User: A leucine near the C-terminus of my target, a bacterial PemK family transcriptional regulator, sits in a hydrophobic patch beside a strand that a minibinder can pair with.

The target is: MRLGEVWWANLPPPIGRRPVLLLSRDAAYQVRTSITVSVITRTIRHIPVEVPLGVEDGMPEKCVVNLDDIMTIPKSLLNERITTLPHAKMDLVAKAISFALDLER

The starting binder is: SRSAFARALMALILKMILNPEGADGTGISAKDRAALLAWLEKNGAKVSRAASGKPIFRVKFRKLRRRAARASSEERERLKAIIRRAEAQ

The two are predicted to dock like this:
């Protein structure tokens, strides 16, 4: 597990099984029981806090990660790695977080 | 200003939740972390439980920022003190 990986997570109802983007720094995965993630969804609203993801990134279908919506979850809820996002996408993720915090615009 | 306060608080909360167990140079004491978590829960952060019973914590930053901008003078001063202590680290 490391920053920028996308995993299937078994989140409790009503959320259920969802892809999540790992946001914790790499050192946390060895020593922490909880990690920070953002949920990936097929509901696309075309707003600055969303980063588009697709098959070109290793996702099974077109979707977005919503950086306004952050969760802390037990590491044990992670099931299976889907992909690792490229550096260019992680730059967009950083910009979306900055927008959610009102650090830009 | 209230806008500058809200931004500083959201940045501190992001720092805290990116380091959920607290020890890694955040500058946030255990007491101040507990106060921030209590504020988050009162102001719309969602808490649920995994099958193991461990808490799952969900935050929506734009909503929380709006709540921070409407905080009472007393609540704002308490949170500003937390921010200042974290910055002094």
């Amino acid at each position: 597990m490391r920053l920028g990986e996308v995993w299937w997570a078994n989140l409790p109802p009503p959320i259920g099984r969802r892809p999540v983007l790992l946001l914790s720094r790499d050192a946390a995965y060895q020593v922490r029981t909880s990690i920070t993630v953002s949920v990936i969804t097929r509901t696309i609203r075309h707003i600055p806090v969303e980063v588009p993801l697709g098959v070109e990134d290793g996702m099974p279908e077109k979707c977005v990660v919503n950086l306004d919506d952050i969760m802390t979850i037990p590491k044990s809820l992670l099931n299976e790695r889907i992909t690792t996002l490229p550096h260019a996408k992680m730059d967009l993720v950083a910009k979306a977080i900055s927008f959610a915090l009102d650090l830009e615009r | 200003s209230r806008s500058a306060f809200a931004r500083a608080l959201m940045a501190l909360i992001l720092k805290m939740i990116l380091n959920p167990e607290g020890a890694d140079g955040t500058g946030i004491s255990a007491k101040d972390r507990a106060a921030l978590l209590a504020w988050l829960e009162k102001n719309g952060a969602k808490v649920s439980r995994a099958a193991s019973g461990k808490p799952i914590f969900r935050v929506k930053f734009r909503k929380l920022r709006r709540r921070a901008a409407r905080a009472s003078s007393e609540e704002r001063e308490r949170l500003k003190a937390i921010i200042r202590r974290a910055e002094a680290q």

How do they meet?

Expert: The binder's first and third helices lie against that leucine, Leu101, while its second strand pairs with the target's backbone from Asp68 to Thr72. A binder loop reaches target Arg32. All structures and outcomes here are computed predictions, plausible but not verified by measurement.

User: What is the expected binding outcome of R7G with K54I?

Expert: Probably unchanged binding, so the starting design stays. Binder Gly7 gives up the arginine's salt bridge to target Asp102. Ile54, in the binder's second strand, still touches target Pro74 and adds Thr33. Loss and gain may cancel, or both may matter little.

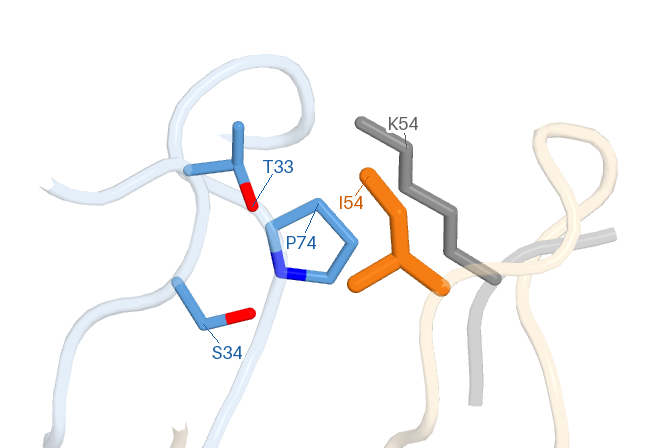
K54I is shown near target Thr33, Ser34 and Pro74, with the old side chain gray, the new one orange and target residues blue. Each close-up shows one of several predicted models, with close polar atoms joined by dashes; some don't hold up in repeat predictions, and the text doesn't count them.

User: How would F57V with F61L change the interaction?

Expert: It is predicted to strengthen it, and both edits carry forward. Binder Val57 keeps its backbone hydrogen bond to target Thr72 but loses the ring's packing. Leu61, in the binder's third helix, retains target Ile70 and Leu101 and adds packing against Asp68 and Ala100. Leucine may fit this corner better than a rigid ring, though this design cannot separate the edits.

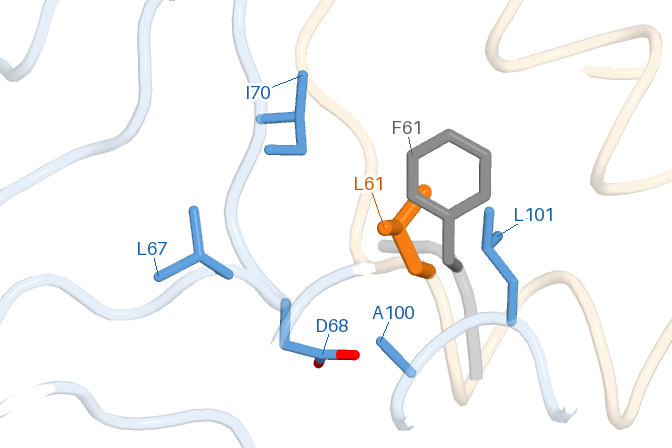
F61L is shown among target Leu67, Asp68, Ile70, Ala100 and Leu101.

User: What happens when the binder carries M10F and L14F?

Expert: Predicted binding deteriorates, so the pair is dropped. Both positions in the binder's first helix still touch target Leu101, and Phe14 also reaches target Ile97, but binder Pro20 loses target Ile35. Two rings a helical turn apart may crowd the patch.

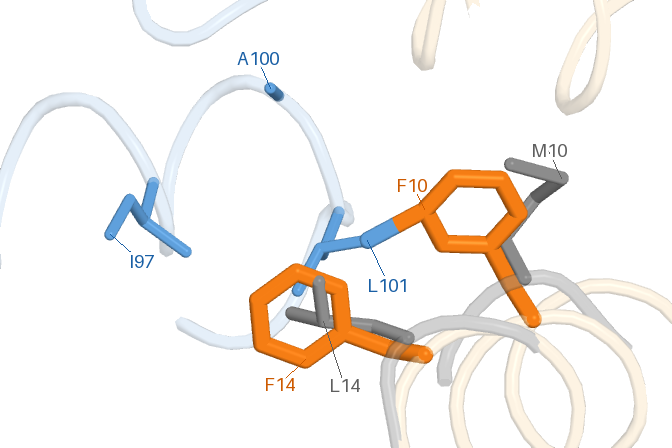
M10F and L14F are shown beside target Ile97, Ala100 and Leu101.

User: Is V57F better, worse, or the same as the best design so far?

Expert: The same, by prediction, so Val57 stays. The restored ring rests on target Thr72, and binder Ile56 regains target Ile73, without evident benefit. That points to F61L as the source of the earlier gain.

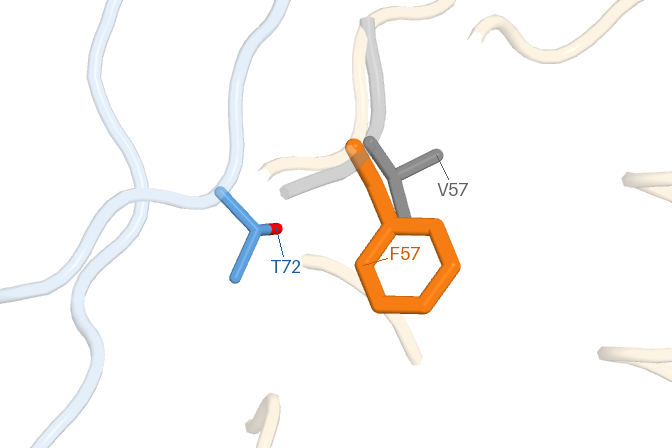
V57F is shown beside target Thr72.

User: What outcome is expected from G22S with K60D?

Expert: Probably unchanged binding in the model, and neither is kept. Binder loop position 22 only grazes target Arg32 either way. Binder Asp60 loses the lysine's salt bridge to target Asp69, while binder Arg65 gains one to target Asp68, which may compensate.

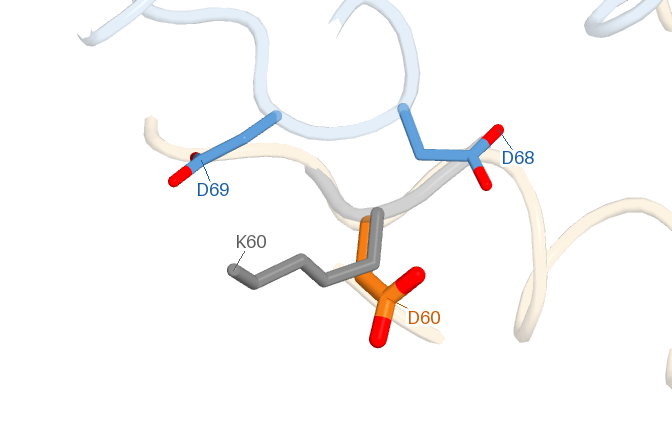
K60D is shown near target Asp68 and Asp69.

User: How would V59L change the interaction?

Expert: It isn't expected to change it, so the binder keeps Val59. Both residues touch target Ile70 and pair with its backbone, and the extra carbon finds no new partner.

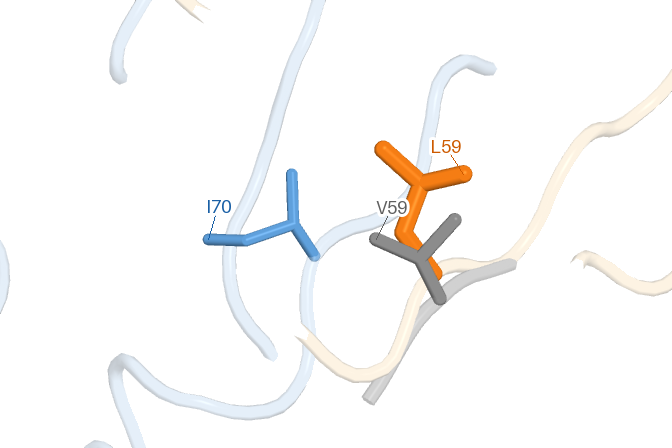
V59L is shown beside target Ile70.

User: What happens to binding with V57Y?

Expert: Predicted binding stays level, and valine remains. Like phenylalanine, tyrosine keeps the backbone bond and lies against target Thr72, so a ring here appears optional.

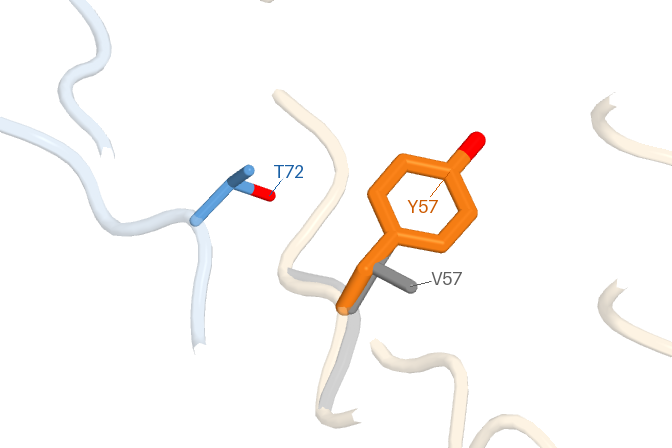
V57Y is shown beside target Thr72.

User: Is V57N better, worse, or the same?

Expert: Far worse, by prediction, and it is discarded. The binder can no longer be placed reliably, so there are no new contacts to interpret. Valine, phenylalanine and tyrosine all favor strands, whereas the more polar asparagine does not, and it may unsettle the pairing with target Thr72.

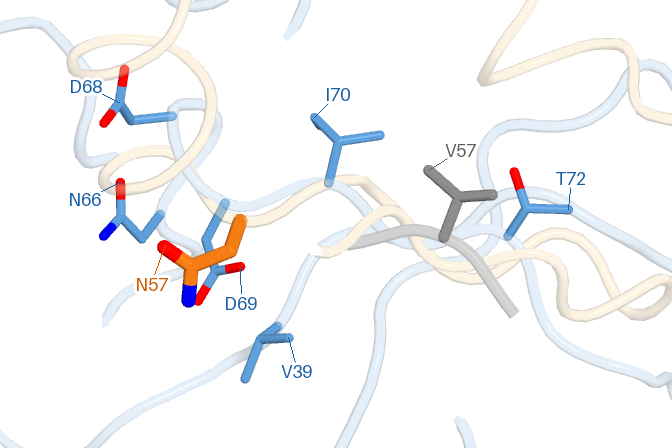
V57N is laid onto the earlier design's pose, near target Asp68, Asp69, Ile70 and Thr72.

User: What is the expected outcome of L61V with R65V?

Expert: Diminished binding is predicted, so neither stays. Binder Val61 keeps the leucine's partners, though with a shorter reach. Binder Val65 still touches target Leu101 but loses Asp102 and the hydrogen bond to the Ala100 backbone. Valine also suits helices poorly, so either edit could be responsible.

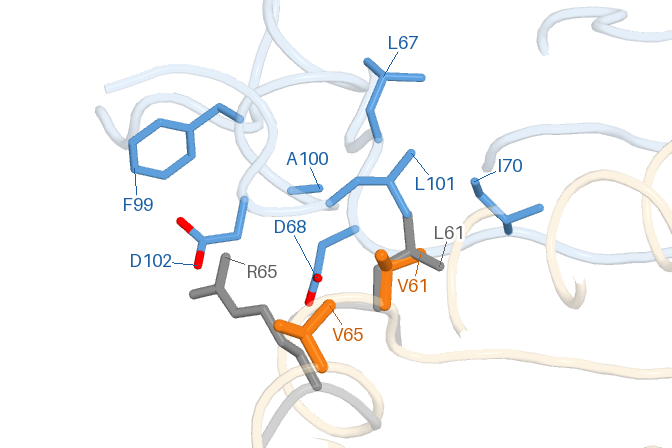
L61V and R65V are shown with target Asp68, Ile70, Ala100, Leu101 and Asp102.

User: How would L14F alone change the interaction?

Expert: It would strengthen it, according to the model, making this the best design so far. Binder Leu14 packed against only target Leu101, whereas the ring spans Ile70, Ile97 and Leu101, bridging the target's strand and helix. The earlier paired loss therefore seems due to M10F, at least alongside Phe14.

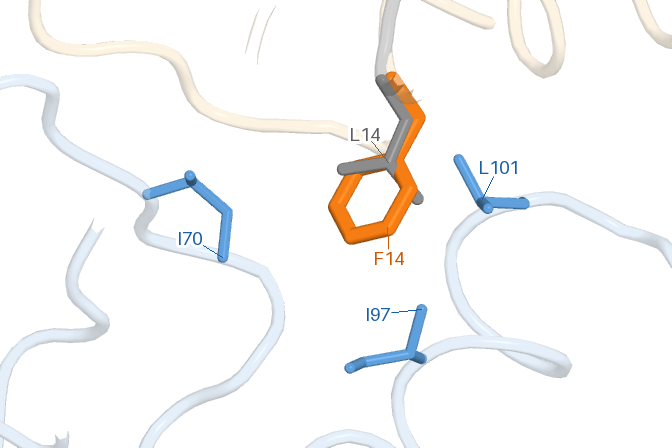
L14F is shown with target Ile70, Ile97 and Leu101.

User: What happens when the binder carries P20V and S48R?

Expert: Modelled binding deteriorates, and both are dropped. Binder Pro20 nestles against target Ser34, Ile35 and Thr72, while valine merely brushes Ala28 and Arg32. Arg48, in the binder's first strand, gains a hydrogen bond to the backbone of target Pro13. That may not repay the loss of a proline that shapes the loop.

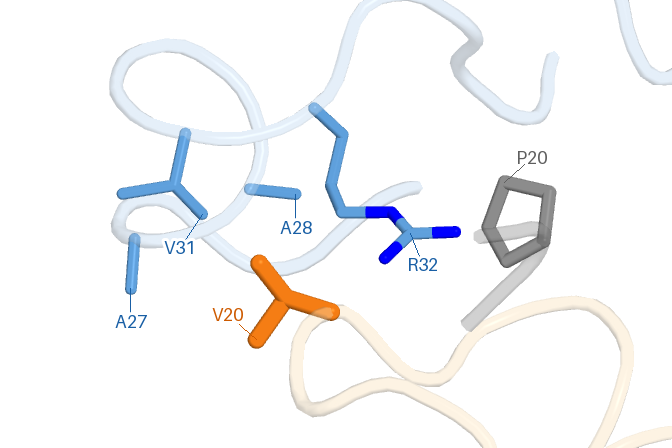
P20V is shown near target Ala27, Ala28, Val31 and Arg32, with the old binder laid onto the new pose.

User: How does F14Y with K60I compare with the best design so far?

Expert: It is predicted to be far worse and is set aside. No dependable arrangement of the complex emerges, so contacts cannot explain the result. Chemically, binder Tyr14 would bring a hydroxyl into a hydrophobic patch, and binder Ile60 cannot form the salt bridge to target Asp69.

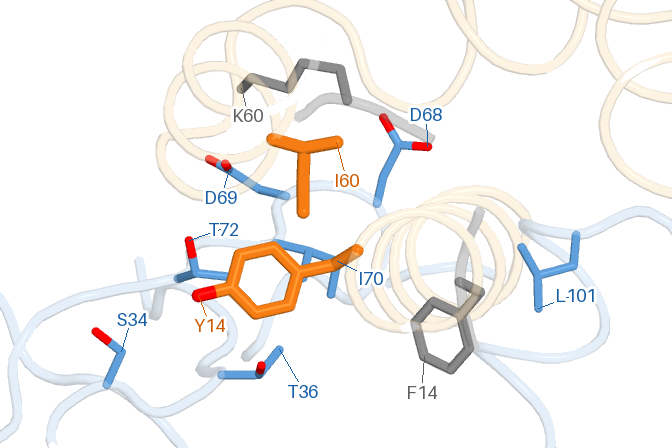
F14Y and K60I are laid onto the earlier design's pose, near target Thr36, Asp69, Ile70 and Leu101.

User: What should I expect from R7Q with F14V?

Expert: Weaker predicted binding, so neither is kept. Binder Gln7 replaces the salt bridge to target Asp102 with a hydrogen bond to its backbone. Binder Val14 retains target Leu101 but loses Ile70 and Ile97. Since an earlier design tolerated losing Arg7, the missing ring is the likelier cause.

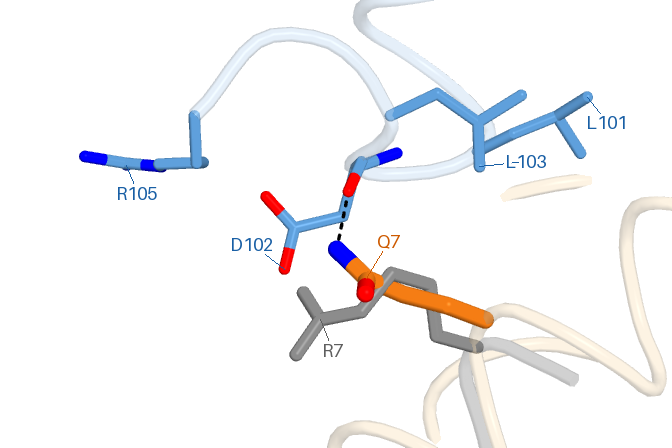
R7Q is shown near target Leu101, Asp102, Leu103 and Arg105.

User: How would L61V alone change the interaction?

Expert: It is expected to weaken it, so the binder keeps Leu61. Valine no longer reaches target Ile70, and binder Val59 loses its packing there too. Leucine seems to offer the length that valine lacks without the bulk of phenylalanine.

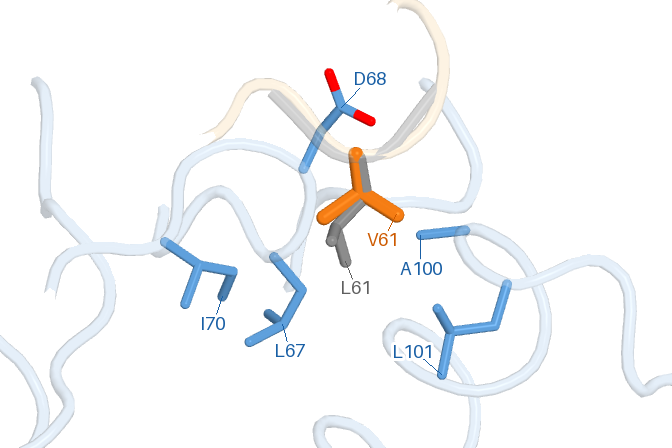
L61V is shown among target Leu67, Asp68, Ile70, Ala100 and Leu101.

User: What happens to binding with S3R and I17L?

Expert: Predicted binding improves, and both carry forward. Binder Ser3 had no stable contact, and arginine only skims target Asp102. Binder Leu17 keeps the isoleucine's backbone hydrogen bond to target Thr36. These contacts don't explain the gain. Charge attraction or leucine's preference for helices might contribute, but neither edit is isolated.

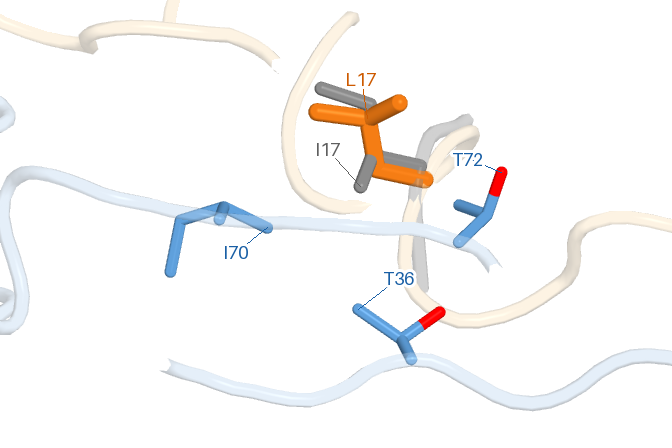
I17L is shown near target Thr36, Ile70 and Thr72.

User: Is F14Y with R58V better, worse, or the same?

Expert: Worse, by prediction, and both are dropped. Binder Tyr14 keeps the phenylalanine's partners. Binder Val58 retains target Met71 but loses Ile15 and the salt bridge to Asp69. Either those losses or the cost of burying a hydroxyl could account for it.

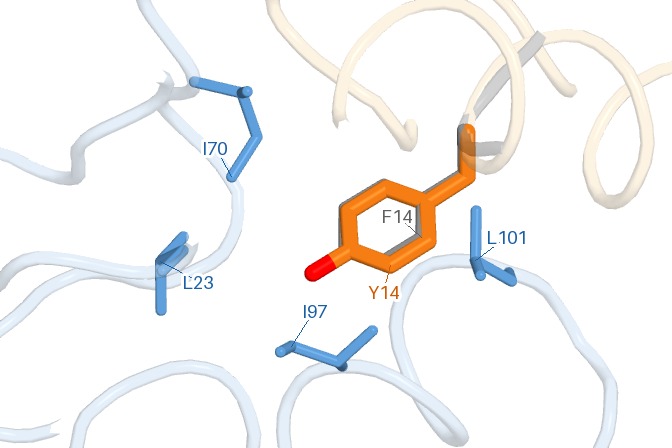
F14Y is shown with target Leu23, Ile70, Ile97 and Leu101.

User: What is the expected outcome of E21L with V59K?

Expert: Greatly diminished binding is predicted, so neither stays. Binder Glu21 forms a salt bridge with target Arg32 and hydrogen bonds with Thr33 and Ser34, none of which a leucine side chain can make. Binder Lys59 keeps target Ile70 and adds a hydrogen bond to Thr72, but puts a charge near the hydrophobic patch. The loop also appears to shift, with binder Pro20 leaving target Ser34 and Thr72 for Ala28.

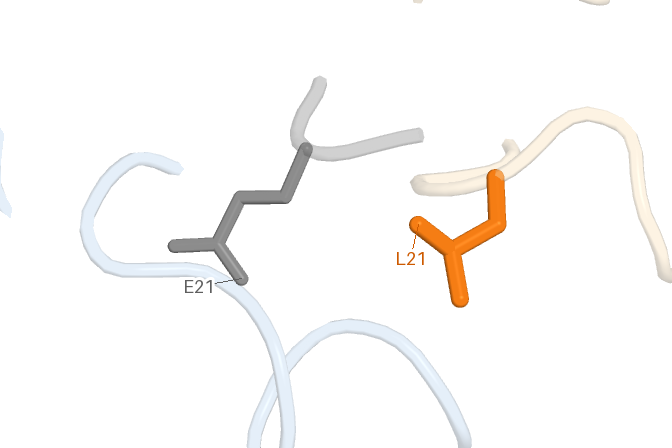
E21L is shown with the old binder laid onto the new pose and no target residue close enough to draw.

User: Which design is best overall?

Expert: The one carrying S3R, L14F, I17L, F57V and F61L. It is predicted to bind far better than the start, with a confidently modelled interface.

Its sequence is: SRRAFARALMALIFKMLLNPEGADGTGISAKDRAALLAWLEKNGAKVSRAASGKPIVRVKLRKLRRRAARASSEERERLKAIIRRAEAQ

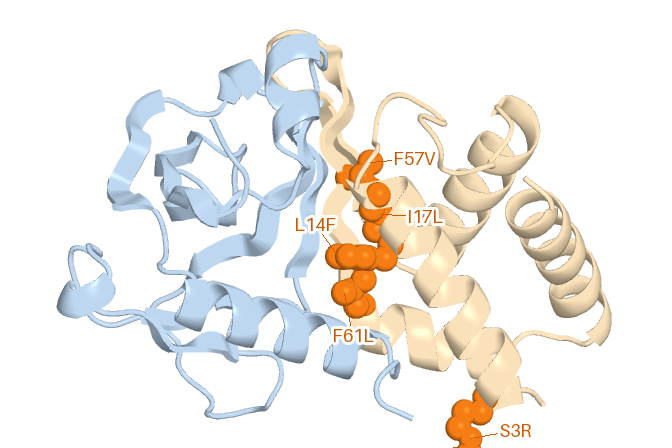
The final complex is shown with the target pale blue, the binder pale orange and side chains that differ from the start as orange spheres.

User: What does this target want from a binder?

Expert: The predictions favor well-fitted hydrophobic side chains around target Ile70 and Leu101, most clearly phenylalanine at binder position 14 and leucine at 61. They also favor an intact paired strand, with valine or an aromatic residue at binder position 57 and valine or leucine at 59.

Less certainly, because the evidence comes from paired edits, they favor binder Pro20 and Glu21 against target Arg32 to Ile35, binder Arg58 and Arg65 near the target's acidic residues, and binder Arg3 together with Leu17.

In the binder, they argue against asparagine at 57, valine at 61 and a second ring at 10 beside Phe14. Tyrosine or valine at 14 and lysine at 59 are also suspect, though none appears alone.